Scientist: What is the target?

Colleague: An ALF repeat-containing protein from Actinomycetes, or possibly one domain of it. The site is helical, with a nonpolar patch bordered by charged side chains.

Scientist: The target sequence is ILADPKSGKAVIREANRALDGTMDDQRAFLETGYRLAQAEDDRVAIARILADPKSGKAVIREANRALDGTMDDQRAFLETGYRLAQGEDDRVAAFRILADPNSSPALRAAASAALDGTLEELRYFIAVGQYQIH

The starting design, a 77-residue minibinder, is MKNLTPKQRKIMLEILNDIADALAEIAVKAGKAKEFYPLMLKITKKTLRDFGFDVPDDVIEKVLDKYIEKYEEELRQ

Here is the predicted structure of the unmutated complex.
Amino acid sequence: ILADPKSGKAVIREANRALDGTMDDQRAFLETGYRLAQAEDDRVAIARILADPKSGKAVIREANRALDGTMDDQRAFLETGYRLAQGEDDRVAAFRILADPNSSPALRAAASAALDGTLEELRYFIAVGQYQIH
Amino acid sequence: MKNLTPKQRKIMLEILNDIADALAEIAVKAGKAKEFYPLMLKITKKTLRDFGFDVPDDVIEKVLDKYIEKYEEELRQ
Repeated sequence: ILADPKSGKAVIREANRALDGTMDDQRAFLETGYRLAQAEDDRVAIARILADPKSGKAVIREANRALDGTMDDQRAFLETGYRLAQGEDDRVAAFRILADPNSSPALRAAASAALDGTLEELRYFIAVGQYQIH
Repeated sequence: MKNLTPKQRKIMLEILNDIADALAEIAVKAGKAKEFYPLMLKITKKTLRDFGFDVPDDVIEKVLDKYIEKYEEELRQ
């Protein structure tokens, strides 16, 4: 757990407390405390996404749904749902580029290609690629 | 679609309405709702599939048509 680079502050805090304690303390962390600490870290991560001014409508919708849900819902949002929601927002953004009369033919062609691609290709186009096209 | 729980149906409809609303607004304000209609359907269907929903085209079309009419009426005002 401490070797996992994705561990948040609450997980690290509670793992260190267990390592300083008894065998019963270590067992309690592995049975329950890790999950509770991870849930605390997850809610902080979701709140940061909500606070990010770049977060689009679908990301905000799905982040709020996760916060209204269980710890498992919150974990599922961070693992998968955020990317899907960002994909929805990215598709709208690429479509807006296609519809914008100021977009060049090259930019429209790239937006169309991005809409036909994977979510990863679409994310790259929205975040980086569109600014490299004249 | 007929296998959706009430919770899953609510989630599916929220996604469908949100993206159809956004796409219809963009297309209508660009004056290209007819030209972009097949693309709006495709984008909406792909987005729903990403979230695990396989929604029939006629359901998506009803929602797209609703938002297109909404925004076309707003332009006539």

How do they meet?

Colleague: Binder helix 1 runs past the target's Arg65, Arg61, Glu88, Val92 and Phe95. Helix 2 also covers Phe95 and reaches Arg91, Leu115 and Asp116. Every residue we discuss up to position 51 is the binder's, and all higher numbers are the target's. The structures are predicted and all binding outcomes are inferred from them, with nothing measured.

Scientist: Call the best design so far the reference. Is I19R with F36W bad news for binding?

Colleague: Yes, a large loss is predicted. Ile19 in helix 1 packs against Glu88 and Val92. Arginine keeps both and forms a salt bridge with Glu88, but sits near the like-charged Arg61. In helix 2, tryptophan retains Phe36's contacts with Phe95 and Ala99 but not Leu98, and Leu23 loses Val92. Repulsion or added bulk could be responsible.

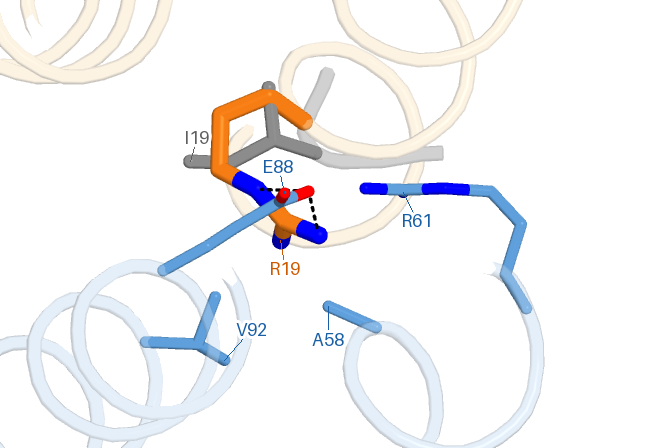
I19R is shown near Arg61, Glu88 and Val92, with the old side chain gray, the new one orange and target residues blue. Each close-up shows one of several predicted models, with close polar atoms joined by dashes; only those that persist from model to model count as bonds in the text.

Scientist: Would E14S tighten or loosen the grip?

Colleague: Likely neither, by the prediction. Glu14 in helix 1 forms a salt bridge with Arg65, whereas the short serine only grazes Arg61. That bridge seems to contribute little.

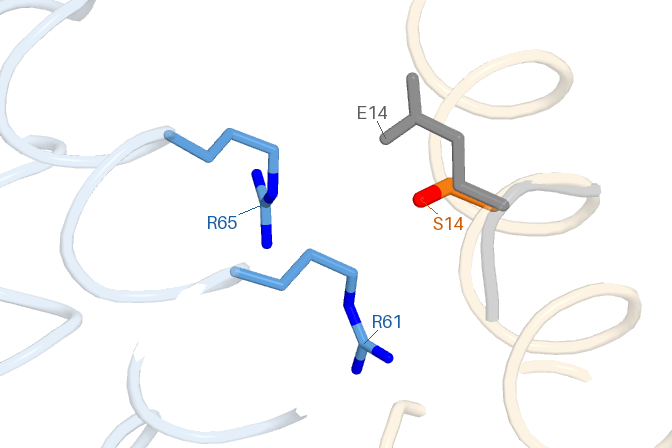
E14S is shown with the target's Arg61 and Arg65.

Scientist: How does I19Y with F51D compare with the reference?

Colleague: It is predicted to underperform badly. Tyr19 adds Arg91 to the isoleucine's contacts, while Leu23 loses Val92 and Ile43 loses Arg91. Phe51 in helix 2 rests on Glu62, Leu84 and Ala85; aspartate gives these up and brings negative charge near Glu88. Either crowding or repulsion might explain it.

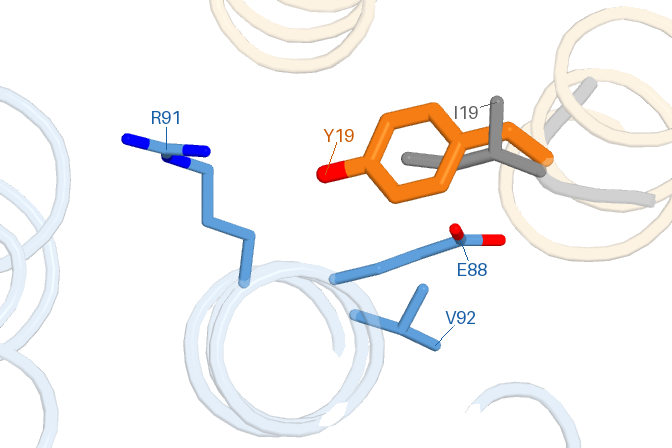
I19Y is shown with the target's Glu88, Arg91 and Val92.

Scientist: Is I43E worth it?

Colleague: Probably, yes: a gain in binding is predicted. Ile43 in helix 2 packs against Arg91, Phe95 and Leu115. Glutamate lets go of Phe95, keeps Leu115 and forms a salt bridge with Arg91, while Lys46 gains one with Asp116. These pairings may outweigh Glu43's own proximity to Asp116, the lost Thr47–Arg91 hydrogen bond and the lost Ile19–Val92 contact. This variant becomes the reference.

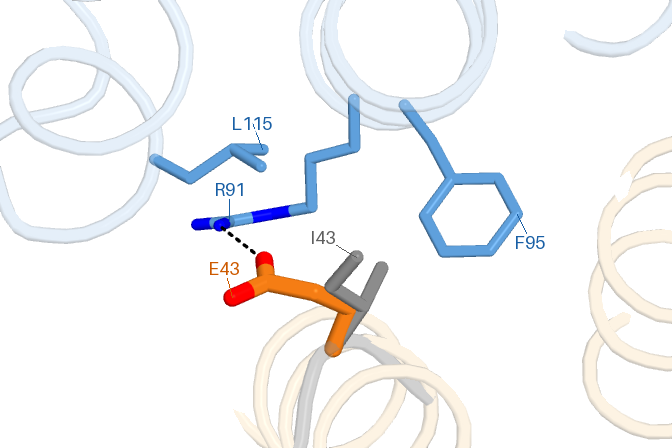
I43E is shown with the target's Arg91, Phe95 and Leu115.

Scientist: Would the variant with I15Q and A22V bind less well?

Colleague: Yes, less well in the prediction. Both are in helix 1. Ile15 only brushes the target in this reference, while glutamine packs against Arg61 and hydrogen-bonds to Glu88. Val22 adds Lys57 to alanine's contact with Val92. With contacts only gained, they don't explain the decline.

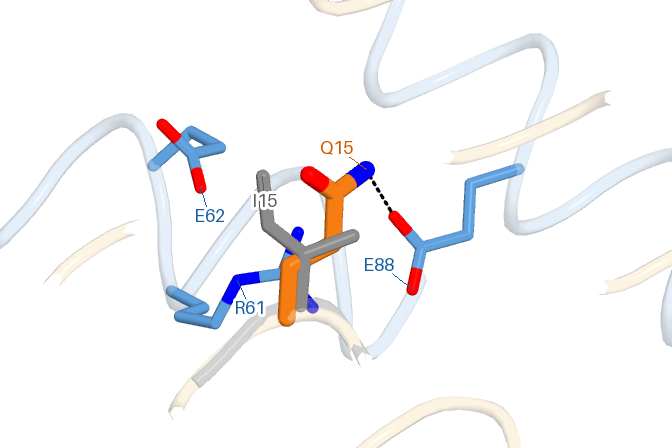
I15Q is shown with the target's Arg61, Glu62 and Glu88.

Scientist: Is D21V with M40V harmful or helpful to the complex?

Colleague: Harmful, as modelled. Asp21 in helix 1 skims Lys57, and valine makes no lasting contact. Position 40 in helix 2 touches Phe95 either way. The contacts say little, though two beta-branched valines could make the helices less stable.

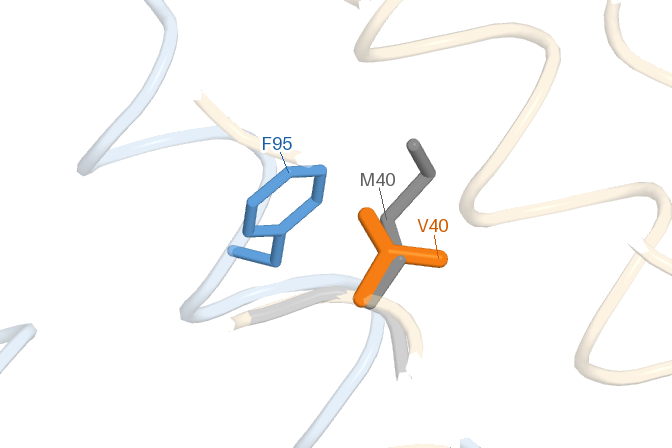
M40V is shown with the target's Phe95.

Scientist: Is K42E with T47V bad news?

Colleague: No, the prediction is good news. In helix 2, Lys42's salt bridge with Asp116 disappears, and Glu42 has no consistent target contact. Val47 packs against Glu88 as threonine does, with a methyl replacing the hydroxyl. Asp50 also loses its bridge to Arg91. These contacts don't account for the gain, and neither mutation can be credited alone. Both join I43E in the reference.

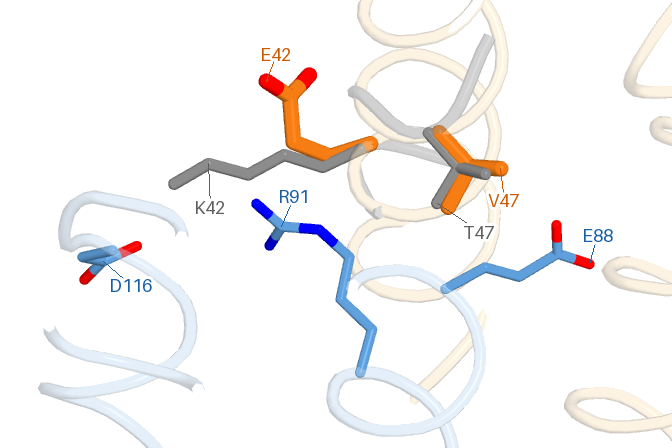
T47V and K42E are shown with the target's Glu88, Arg91 and Asp116.

Scientist: Would I15Q with F51L tighten or loosen the grip?

Colleague: The prediction is that they loosen it. Ile15 now packs against Arg61, and glutamine instead hydrogen-bonds to Arg61 and Glu62. Leu51 keeps only Leu84 of the phenylalanine's three partners. Both variants with Gln15 decline, perhaps because its hydrogen bonds don't repay the cost of leaving water, but each carries a second mutation.

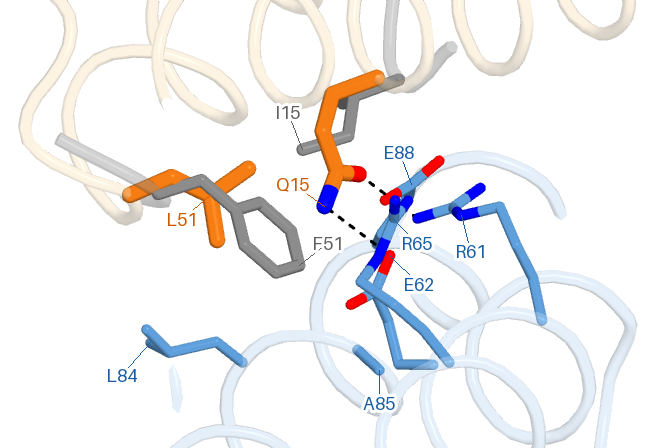
I15Q and F51L are shown with the target's Arg61, Glu62, Leu84 and Ala85.

Scientist: How does K32I compare?

Colleague: It probably matches the reference in predicted binding. Lys32 in helix 2 hardly reaches Ala99, while isoleucine packs against it. A small nonpolar contact at the rim apparently adds little.

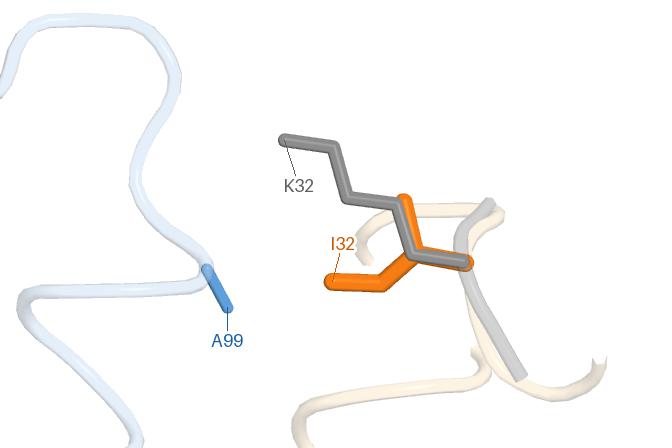
K32I is shown with the target's Ala99.

Scientist: Is A27S with F51L worth it?

Colleague: Probably not; binding is predicted to fall. Ala27 in helix 1 sits against Phe95, which the more polar serine only grazes. Leu51 again keeps just Leu84. Elsewhere, Ile19 loses Glu88 and Glu14 picks up Arg61. A hydroxyl may suit the aromatic patch poorly, though the leucine could also be responsible.

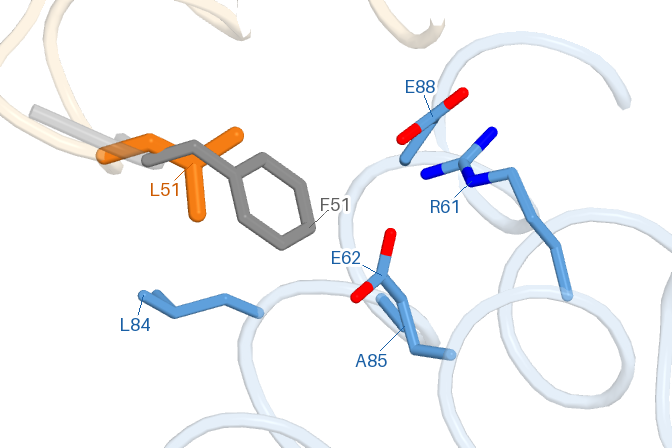
F51L is shown with the target's Glu62, Leu84 and Ala85.

Scientist: Would the variant with E14K and F36L bind less well?

Colleague: No, it is expected to bind about as well. Lys14 trades the Arg65 bridge for packing against Arg61, another sign that the bridge is dispensable. Leu36 keeps Phe95 and Ala99 but not Leu98, and Ile19 loses Glu88. Lys32 gains a hydrogen bond to Ala99's backbone, while approaching the like-charged Arg108.

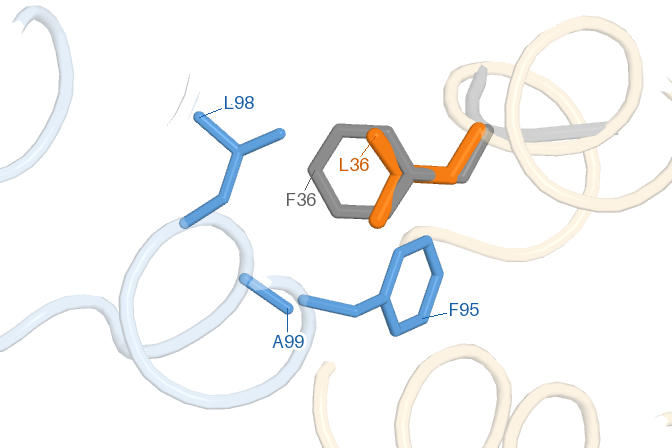
F36L is shown with the target's Phe95, Leu98 and Ala99.

Scientist: Is I15V with A27I harmful or helpful?

Colleague: Harmful, by the prediction. The shorter Val15 no longer packs against Arg61. Ile27 touches Phe95 as alanine does, but Met40 loses that ring, even as Glu43 gains it and Asp50 reaches Leu119. Position 15 may need its length, or position 27 may have little spare room.

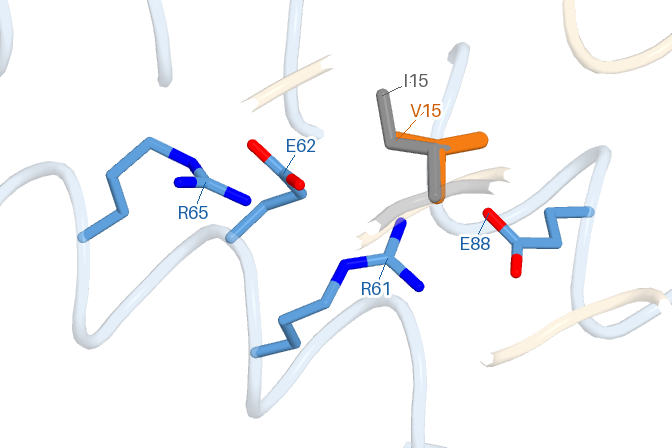
I15V is shown with the target's Arg61, Glu62, Arg65 and Glu88.

Scientist: Is I26E with F36L bad news?

Colleague: No, neither good nor bad as computed. Ile26 in helix 1 lies against Phe95 and Arg96. Glutamate keeps both and adds a salt bridge with Arg96, which may just offset its reduced nonpolar surface. Leu36 again gives up Leu98, which Leu39 now contacts.

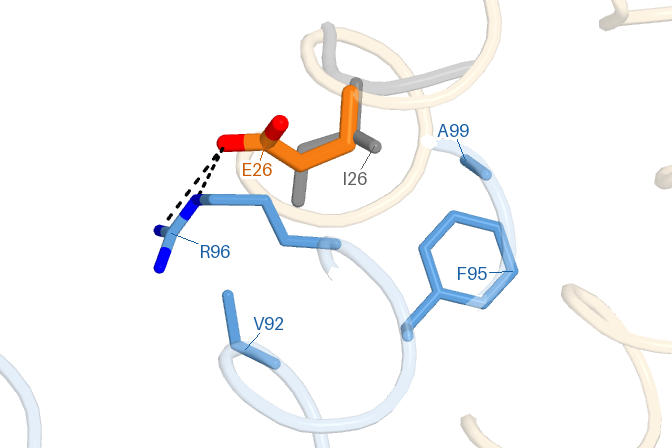
I26E is shown with the target's Phe95 and Arg96.

Scientist: Would A30Q tighten or loosen the grip?

Colleague: Neither is expected. Ala30 in helix 1 packs against Ala99, and so does glutamine, while Lys32 gains a hydrogen bond to that residue's backbone. This edge seems to have room for a longer side chain without rewarding it.

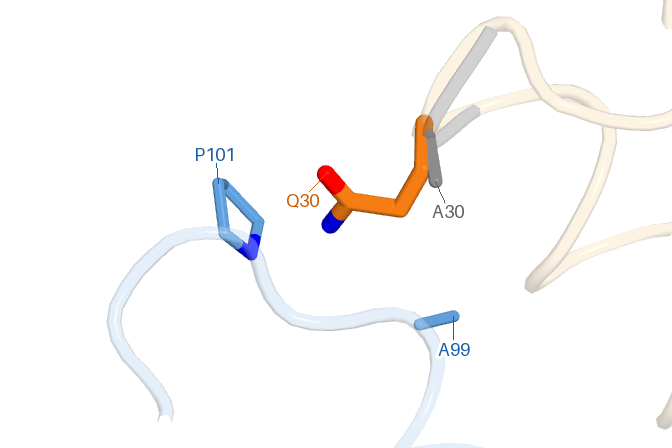
A30Q is shown with the target's Ala99 and Pro101.

Scientist: How does V47A compare?

Colleague: Its predicted binding is about level with the reference. Alanine gives up valine's packing against Glu88 and only brushes Arg91, while Asp50 regains its Arg91 bridge and touches Leu119. Either these changes cancel or valine's packing matters little.

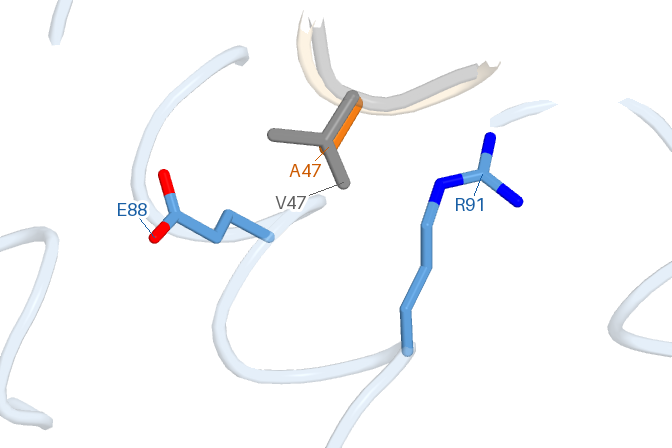
V47A is shown with the target's Glu88 and Arg91.

Scientist: Is F51A worth it?

Colleague: Not for binding; no change is expected. The ring's packing against Glu62, Leu84 and Ala85 shrinks to a faint contact with Leu84, and Ile19 loses Glu88. The ring therefore looks dispensable, so its lost packing alone is a poor explanation for the declines with F51L or F51D. Suspicion shifts toward their partner mutations, or the new side chains themselves.

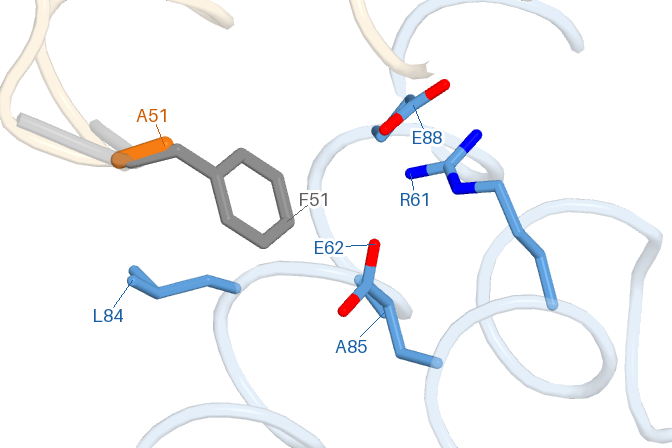
F51A is shown with the target's Glu62, Leu84 and Ala85.

Scientist: Would the E43W variant bind less well?

Colleague: Yes, far less well in the prediction. Tryptophan replaces the Arg91 salt bridge with packing against Arg91, Phe95 and Leu98, and keeps Leu115. However, Leu23 loses Val92, Leu39 loses Phe95, and Lys46 loses its hydrogen bond to Leu115's backbone. Glu42 also ends up near Asp116. The bulky double ring may be prying its neighbors off the target.

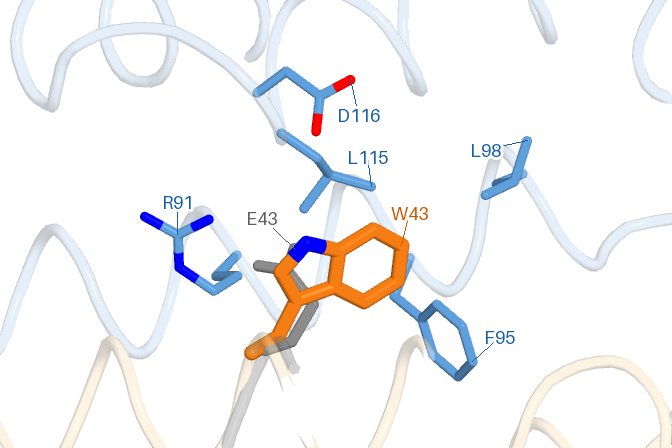
E43W is shown with the target's Arg91, Phe95, Leu98 and Leu115.

Scientist: Is F36L alone harmful or helpful?

Colleague: Neither; it is modelled as roughly neutral. Leucine keeps Phe95 and Ala99, Leu39 covers the Leu98 contact it loses, and Lys32 again reaches Ala99's backbone near Arg108. An aliphatic side chain seems sufficient here, which also suggests that E14K and I26E are each near neutral.

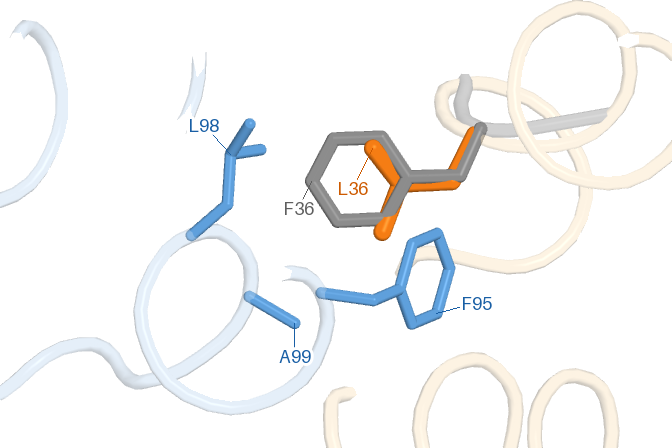
F36L is shown with the target's Phe95, Leu98 and Ala99.

Scientist: Is E43Y bad news?

Colleague: No, the prediction is about unchanged. Tyrosine gives up the salt bridge and packs against Arg91, Phe95 and Leu115. As with tryptophan, Leu39 loses Phe95 and Glu42 nears Asp116, but the Leu23 and Lys46 contacts survive. The bridge thus seems replaceable, and tryptophan's trouble is more likely its size.

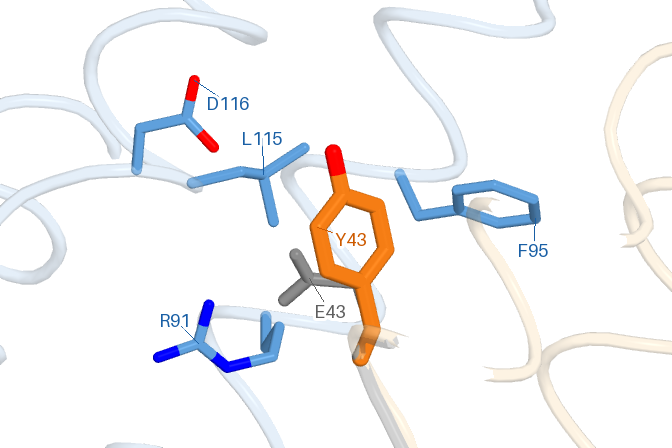
E43Y is shown with the target's Arg91, Phe95, Leu115 and Asp116.

Scientist: Which design is best overall?

Colleague: The one carrying K42E, I43E and T47V. It has a confidently modelled interface and is predicted to bind far better than the start. Its sequence is MKNLTPKQRKIMLEILNDIADALAEIAVKAGKAKEFYPLMLEETKKVLRDFGFDVPDDVIEKVLDKYIEKYEEELRQ

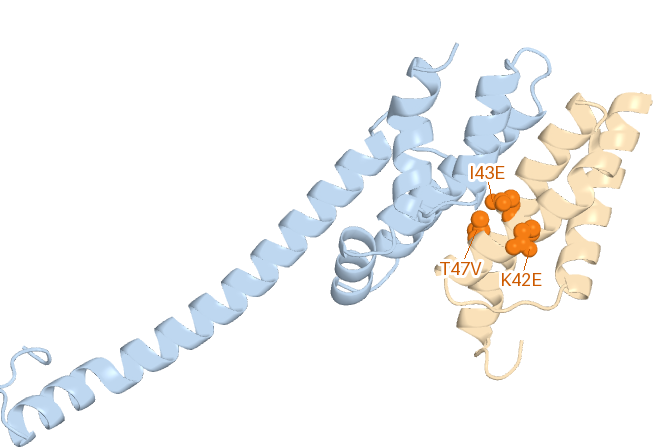
The final complex is shown with the target pale blue, the binder pale orange and the side chains that differ from the start as orange spheres.

Scientist: What does this target want from a binder?

Colleague: The predictions favor a nonpolar cradle around the target's Phe95, supplied by the binder's Leu23, Ile26, Ala27, Phe36, Leu39 and Met40, with leucine acceptable at 36 and glutamate at 26. At 43, beside Arg91 and Leu115, they favor glutamate over isoleucine, with tyrosine doing about as well as glutamate. Nearby, Lys46 pairs with Asp116, and Glu42 and Val47 are favored as a pair, although alanine also serves at 47.

They also lean toward keeping Ile15 against Arg61, Ile19 against Glu88 and a small nonpolar residue at 27, though that evidence comes only from paired mutations. Positions 14, 30, 32 and 51 each tolerate a substantial change. Avoid tryptophan at 43, and be wary of large side chains at 19 or negative charge at 51. Extra contacts alone don't predict tighter binding here, particularly when they cost neighboring residues their own.